The target was a bacterial DUF5405 domain-containing protein: MLDMKIEDYRITSDSRNIVLSKVRRDEEGNIRYTEAKEESRADIGYFQTISSCLKAIQRDYVLSEERTIKSIIEYKKALENITRQFEQACEIEEEK

The starting binder was a nanobody: QVQLQESGGGLEQAGDSLRLSCAASGLTFSINSFGWFRQAPGKEREFVAYISSIGARAYYTNSVKGRFTISRDNAKNTVYLQMNSLKPEDTAVYYCARESPYGSRGPDEAYDYWGQGTQVTVSS

Predicted structure:
């Protein structure tokens, strides 16, 4: 059963899929909560493999964010940053 | 265990600058996000600034936008708050906090570890 956090992404699982969602924040960056006091999340997709989930994270991170990417070099750097976050999170459990 | 230690507070004049530091230990710094909060006497603790784990996204409360800058140095496991154009209303104890690495149940649980705070006092 998956329960991982990378930036605003949440990676969980159901009986058949890896579930990717993204936490919603207000204008001051505070996480939004439902009336049931659960994180407000937008579903991004459902995946059979961690590899396809990572590709979806990479795409969402570089294409949908508040920052403007103005060059191919900036694009590659953003992609590398989110990929490294994913890899480090998969390797490390000591903070939990 | 996770520990956060603020430093750099002090007595300043209005218009001056000050940089706060938050040294983090007992965690993998590079995958954690952090916030700065402050509490003035007789008031509730309020949000000041946030920085994401990558450091590409930062947020600020309106009263500090353009004056304060949050940053991080992953090599030193340290979060910074650069405070420029200080005003007397910035007087408070400033706290560093780690955004929970898990899903949280409401805003009171959004941050799971807090520093002990550092006092900033700004005289007019």
């Amino acid at each position: 059963m998956l329960d991982m956090k990378i930036e605003d992404y949440r990676i969980t699982s159901d009986s058949r899929n890896i579930v990717l969602s993204k936490v919603r924040r207000d204008e001051e960056g505070n996480i939004r909560y439902t009336e049931a006091k659960e994180e407000s999340r937008a579903d991004i997709g459902y995946f059979q493999t961690i590899s396809s989930c990572l590709k979806a994270i990479q795409r969402d991170y570089v294409l949908s964010e508040e920052r403007t990417i103005k060059s191919i070099i900036e694009y590659k750097k953003a992609l590398e940053n989110i990929t490294r976050q994913f890899e480090q999170a998969c390797e490390i459990e000591e903070e939990k | 265990q996770v520990q956060l230690q603020e430093s750099g507070g002090g007595l300043e004049q209005a218009g001056d600058s000050l940089r706060l530091s938050c040294a983090a230990s007992g965690l993998t710094f590079s995958i954690n996000s952090f916030g700065w909060f402050r509490q003035a006497p007789g008031k509730e603790r309020e949000f000041v600034a946030y920085i994401s784990s990558i450091g590409a996204r930062a947020y600020y409360t309106n009263s500090v936008k353009g004056r304060f800058t949050i940053s991080r140095d992953n090599a030193k496991n340290t979060v910074y708050l650069q405070m420029n154009s200080l005003k007397p209303e910035d007087t408070a104890v400033y706290y560093c906090a780690r955004e929970s690495p898990y899903g949280s149940r409401g805003p009171d649980e959004a941050y799971d570890y807090w520093g002990q705070g550092t006092q900033v006092t700004v005289s007019s």

At the site, the binder's CDR1 met a target helix bearing Gln85 and Gln88, CDR2 lay against the target's Glu7, Arg25 and Tyr61, and CDR3 reached the target's Lys5 and its loop from Tyr33 to Glu39. Numbering is sequential along each chain, rather than following an antibody scheme. All structures and outcomes were computed, and none was measured.

## Design 1

With leucine in place of the binder's Ile54, in CDR2, predicted binding stayed about the same. Leucine kept the backbone hydrogen bond to the target's Glu7 and the packing around its Tyr61, Asn81 and Ile82, as might be expected of an isomer. The starting sequence remained the working design.

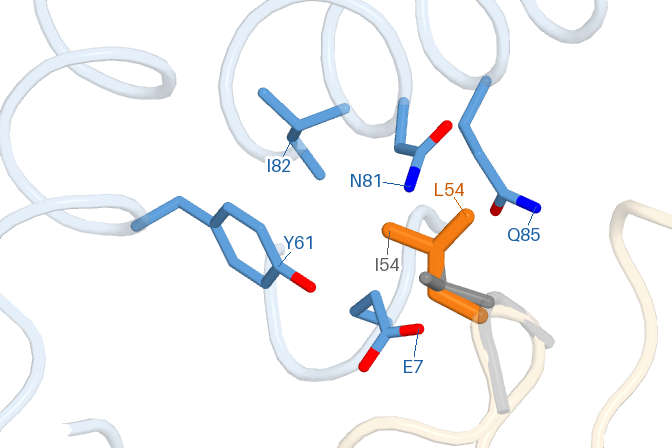
Leucine (orange) in place of Ile54 (gray), with the target's Glu7, Tyr61 and Asn81 (blue). Each close-up shows one of several predicted models, with close polar atoms joined by dashes; the text goes by what most predictions agree on, which may be fewer bonds.

## Design 2

Computationally, the binder with asparagine in place of Tyr59 (CDR2) and histidine in place of Gly106 (CDR3) bound far less favorably than the working design. Tyr59 had rested on the target's Glu28 and Gly29, and Gly106 had made backbone hydrogen bonds to the target's Tyr33 and Lys37. The variant could not be placed reliably, leaving its contacts unknown.

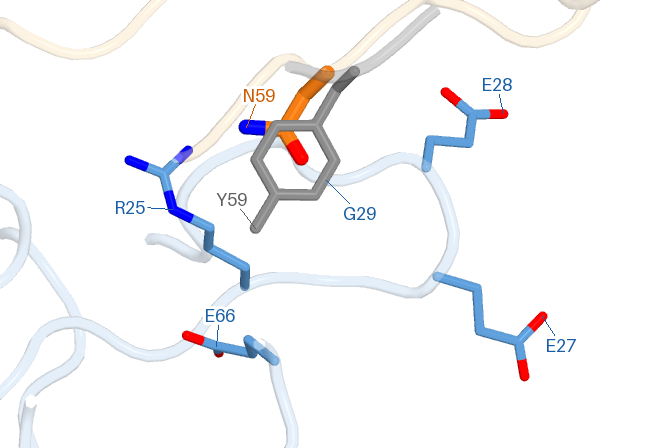
Asparagine in place of Tyr59, with the target's Glu28 and Gly29.

## Design 3

Our model estimated that glycine in place of Ala56 (CDR2), with asparagine in place of Gly106, greatly diminished binding. Again no dependable complex emerged. Ala56 had only grazed the target, so suspicion fell on position 106, where a side chain might obstruct the close approach of the backbones.

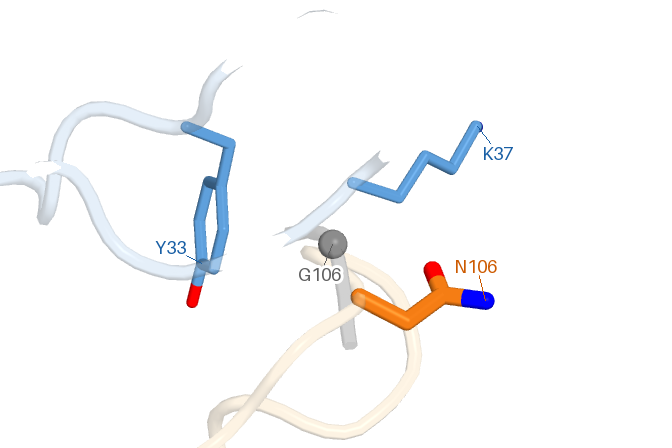
Asparagine in place of Gly106, laid onto the earlier pose, with the target's Tyr33 and Lys37.

## Design 4

For valine in place of Gly103, in CDR3, the prediction was that binding deteriorated. Valine packed against the target's Glu39, which glycine had hardly reached. However, the binder's Ser104 lost its backbone hydrogen bond to that glutamate, and its Glu99 lost a salt bridge to the target's Lys5, perhaps outweighing the gain.

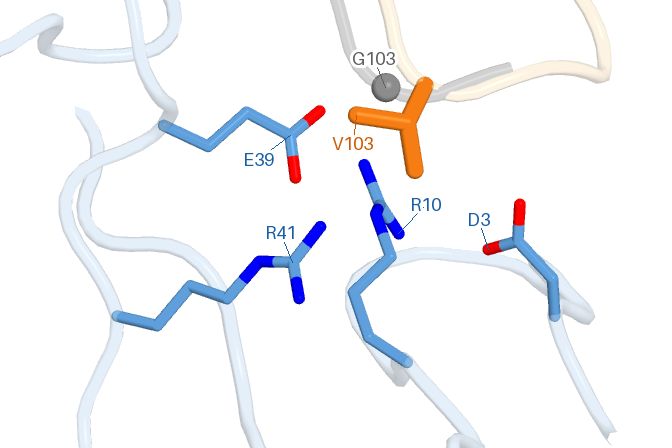
Valine in place of Gly103, with the target's Glu39 and Arg41.

## Design 5

The variant with aspartate in place of Ser30 (CDR1) and valine in place of Gly103 was predicted to associate more readily. Ser30 had hydrogen-bonded to the target's Gln85 and Gln88; aspartate instead formed a salt bridge with the target's Arg84 and a backbone hydrogen bond to its Asn81. Valine now lay against the target's Asp3. Since valine alone had been unfavorable, the aspartate evidently made the difference, probably through charge pairing. Both substitutions entered the working design.

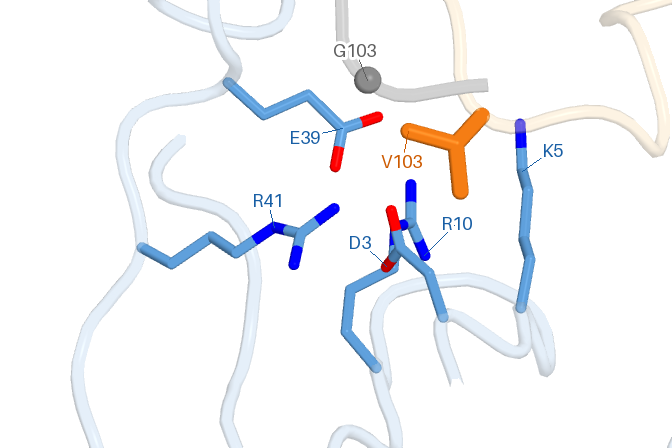
Valine in place of Gly103, with the target's Asp3, Lys5 and Glu39.

## Design 6

When histidine was introduced in place of both Ser53 and Tyr59, in CDR2, predicted binding weakened sharply. No trustworthy pose was found. A ring may have been too bulky where serine had hydrogen-bonded to the target's Glu7 and Gln85, or histidine may have covered the target's Glu28 loop less well than tyrosine.

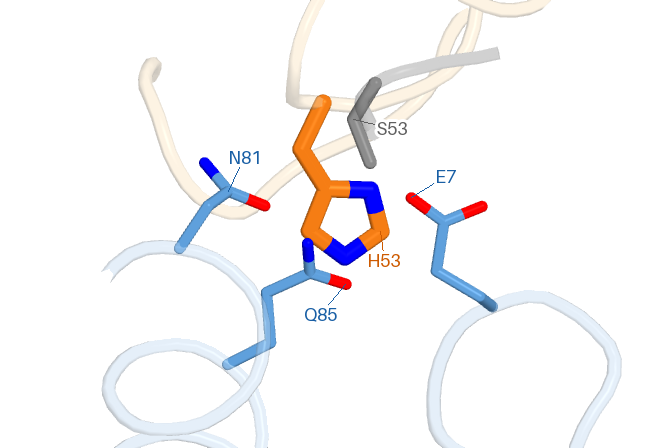
Histidine in place of Ser53, with the target's Glu7, Asn81 and Gln85.

## Design 7

In the calculations, the binder with histidine in place of Tyr50 and valine in place of Ile54, both in CDR2, bound much less favorably. Histidine made no lasting contact, forfeiting tyrosine's hydrogen bond to the target's Arg25. Valine retained only the target's Asn81 from isoleucine's broad patch. Both side chains may have been too short.

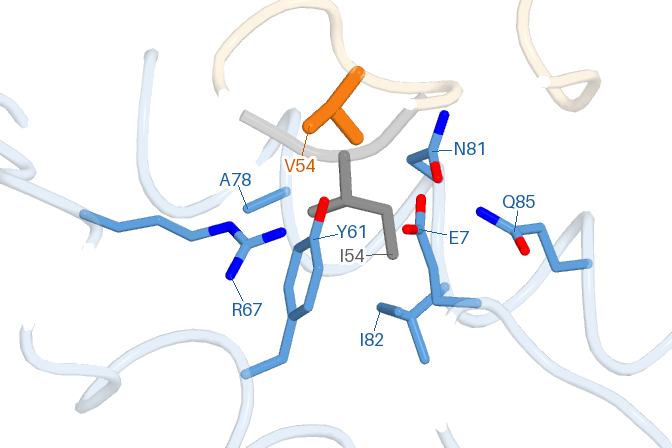
Valine in place of Ile54, with the target's Glu7, Tyr61 and Asn81.

## Design 8

The model estimated that arginine in place of Tyr102, in CDR3, boosted binding. Arginine preserved tyrosine's packing on the target's Ile92 and added a salt bridge to its Glu95. A long hydrocarbon stem with a positive tip apparently suited these neighboring nonpolar and acidic residues. The substitution was carried forward.

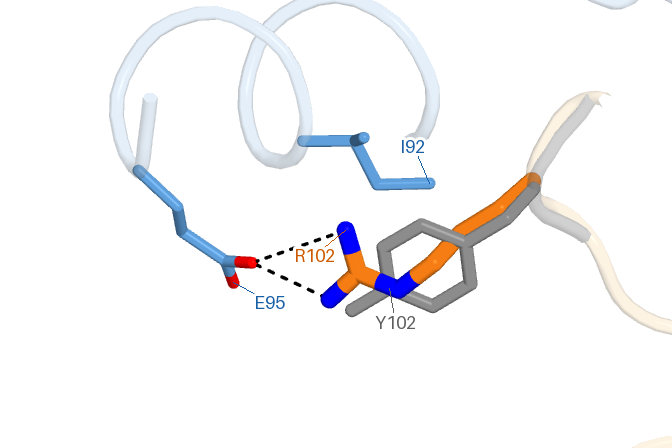
Arginine in place of Tyr102, with the target's Ile92 and Glu95.

## Design 9

With valine in place of Ile31 (CDR1) and tyrosine in place of Arg57 (CDR2), modelled binding deteriorated. Valine no longer reached the target's Gln88. Tyrosine hydrogen-bonded to the target's Glu7 but gave up arginine's salt bridges to its Asp8 and Glu65, probably a poor exchange on so acidic a surface.

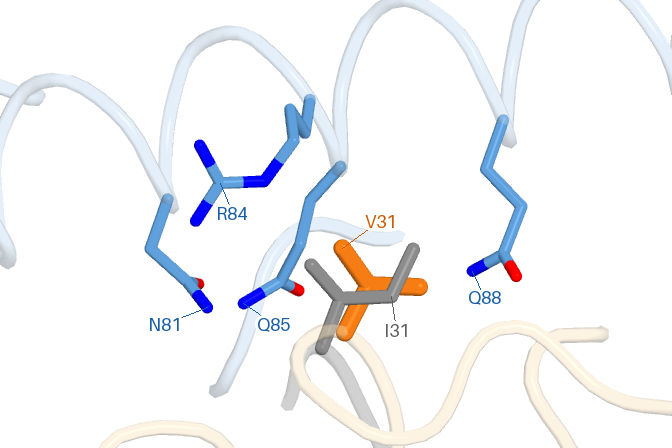
Valine in place of Ile31, with the target's Arg84, Gln85 and Gln88.

## Design 10

The variant with glycine in place of Ala110, in CDR3, was predicted to associate far less readily. Neither residue did more than brush the target, so direct contacts did not explain the result. Glycine may have loosened the loop: contacts shifted elsewhere, and the binder's Glu99 lost its salt bridge to the target's Arg25.

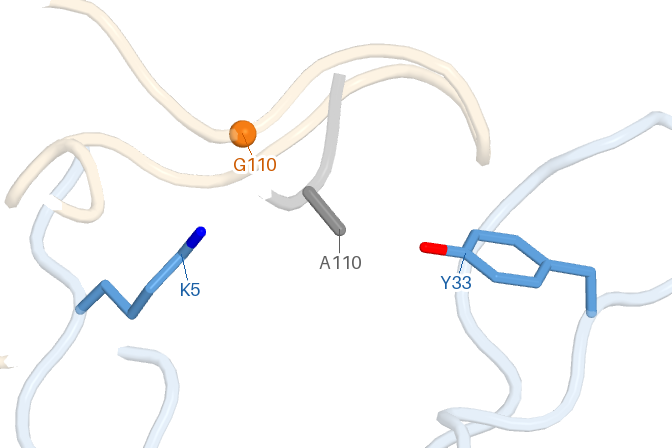
Glycine in place of Ala110, with the target's Lys5 and Tyr33.

## Design 11

When leucine was introduced in place of Ile54 and isoleucine in place of Pro101 (CDR3), predicted binding improved. Leucine kept the packing on the target's Tyr61, Ala78 and Asn81 but lost isoleucine's backbone hydrogen bonds. Ile101, like proline, lay against the target's Gln88 and Ile92. Leucine's earlier neutrality hinted that Ile101 helped, perhaps by fitting more closely, but it was never tested alone. Both joined the working design.

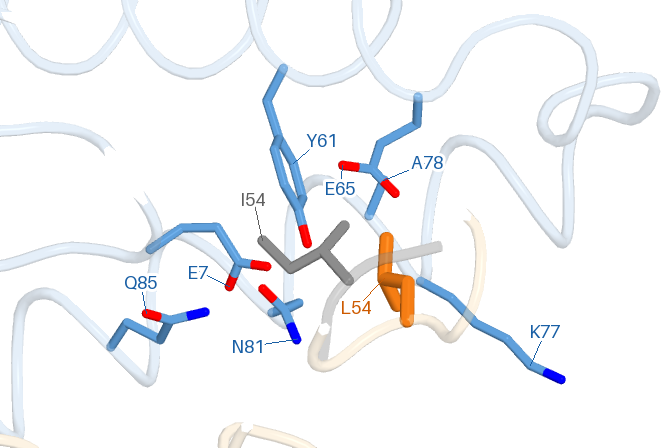
Leucine in place of Ile54, with the target's Tyr61, Ala78 and Asn81.

## Design 12

Computationally, the binder with lysine in place of Ile31 and asparagine in place of Arg102 bound far less favorably. Lysine paired with the target's Glu93 but abandoned most of isoleucine's packing along the helix. Asparagine lost the target's Ile92 and Glu95, and the binder's Asp30 parted from the target's Arg84. The new charge pair apparently could not compensate.

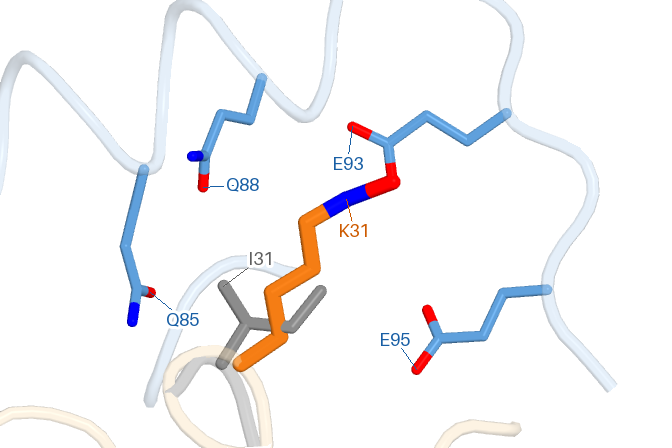
Lysine in place of Ile31, with the old binder laid onto the new pose, near the target's Gln88 and Glu93.

## Design 13

Our model estimated that aspartate in place of Leu54, with proline in place of Tyr59, greatly diminished binding. Aspartate traded leucine's packing for a hydrogen bond to the target's Tyr61 and a salt bridge to its Arg67. Proline touched the target's Glu28 but no longer its Gly29. Lost packing, or proline's constraint on the backbone, may have been responsible.

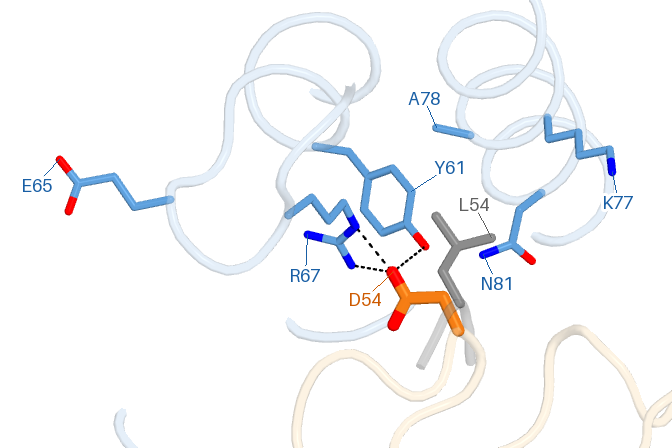
Aspartate in place of Leu54, with the target's Tyr61, Arg67 and Ala78.

## Design 14

For asparagine in place of Ser52 (CDR2) and isoleucine in place of Gly106, the computed result was weaker binding. Position 52 stayed at the fringe of the interface, whereas isoleucine lost glycine's backbone hydrogen bond to the target's Lys37, again suggesting little room for a side chain.

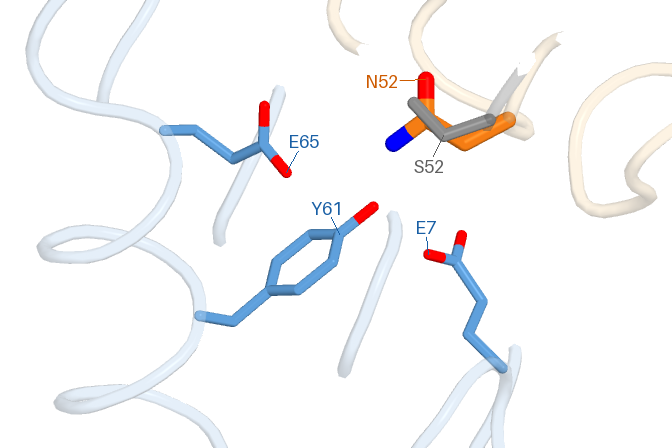
Asparagine in place of Ser52, with the target's Glu7, Tyr61 and Glu65.

## Design 15

The variant with tyrosine in place of Leu54 and phenylalanine in place of Gly106 was expected to associate much less readily. Tyrosine left the target's Tyr61 and Ala78 to lie against its Lys77 and Asn81. Phenylalanine packed on the target's Lys37 at the expense of the backbone hydrogen bond. Either ring may have been too large.

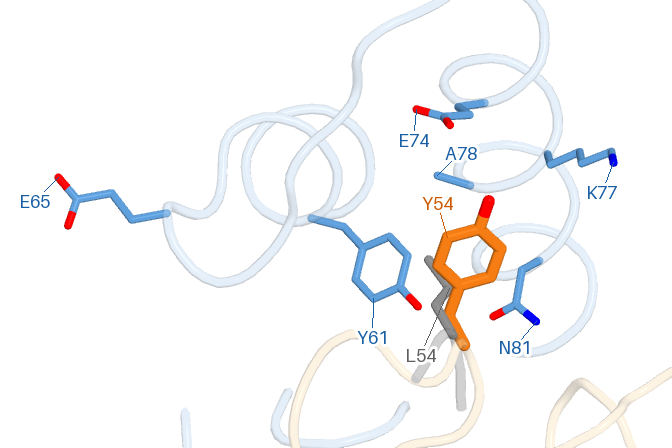
Tyrosine in place of Leu54, with the target's Tyr61, Lys77 and Asn81.

## Design 16

When methionine was introduced in place of Ile101, predicted binding weakened. Methionine still touched the target's Gln88 but lost its Ile92, suggesting that a compact, branched side chain fitted this helix better than a flexible one.

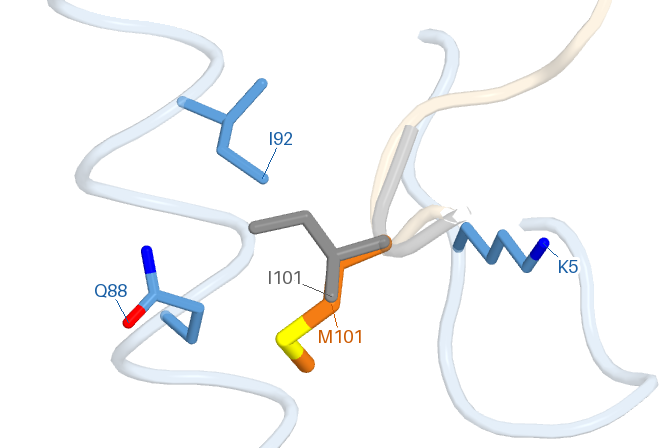
Methionine in place of Ile101, with the target's Gln88 and Ile92.

## Design 17

In the calculations, the binder with glutamine in place of Thr28 (CDR1) and isoleucine in place of Arg105 (CDR3) bound less favorably. Glutamine gained a hydrogen bond to the target's Arg84. Isoleucine, lacking a polar tip, lost arginine's hydrogen bonds to the backbone of the target's Ala36 and Lys37. The binder's Gly106 also lost its backbone bond, so this loop was probably left poorly anchored.

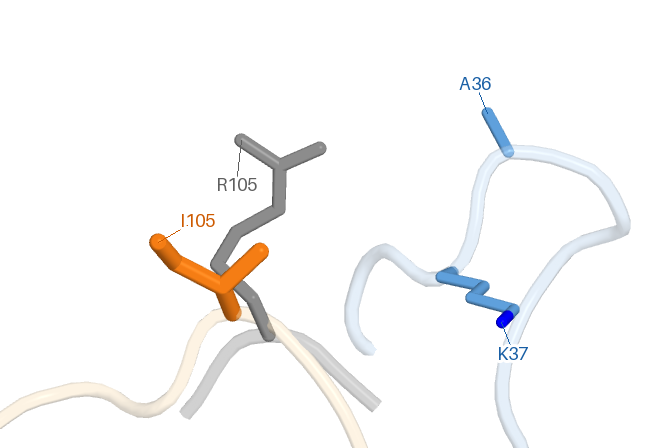
Isoleucine in place of Arg105, with the target's Ala36 and Lys37.

## The final design

Design 11 was the best overall: QVQLQESGGGLEQAGDSLRLSCAASGLTFDINSFGWFRQAPGKEREFVAYISSLGARAYYTNSVKGRFTISRDNAKNTVYLQMNSLKPEDTAVYYCARESIRVSRGPDEAYDYWGQGTQVTVSS

It carried Asp30, Leu54, Ile101, Arg102 and Val103 as substitutions. Its predicted binding was far better than that of the starting nanobody, and its interface was modelled with confidence.

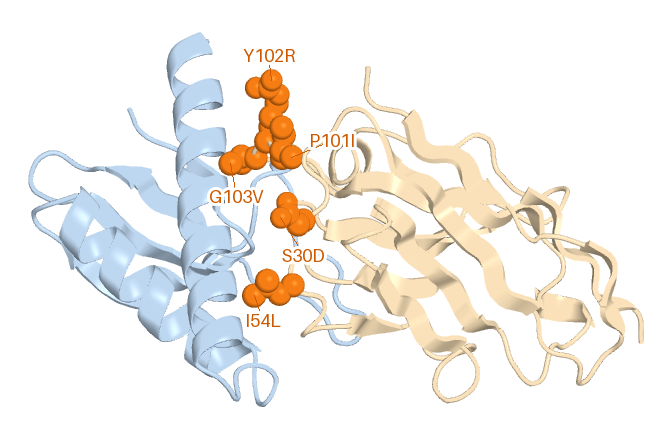
The final complex, with the target pale blue, the binder pale orange and the substituted side chains as orange spheres.

Along the target's helix, the predictions favored complementary charges: the binder's Asp30 facing the target's Arg84, and its Arg102 facing the target's Glu95. They also favored medium-sized, branched hydrophobic side chains, with isoleucine at binder positions 31 and 101 against the target's Gln88, and leucine or isoleucine at 54 against the target's Tyr61 and Asn81.

Elsewhere, they favored keeping the binder's Tyr50 and Tyr59 beside the target's Arg25 and Glu28, its small Ser53 and positive Arg57 near the target's Glu7, and its Arg105 and Gly106 against the backbone of the target's Lys37. Most of this evidence came from paired substitutions, so individual contributions remained uncertain. The predictions argued against any side chain at binder position 106, an acidic or aromatic residue at 54, methionine at 101, glycine at 110, and valine at 103 without Asp30.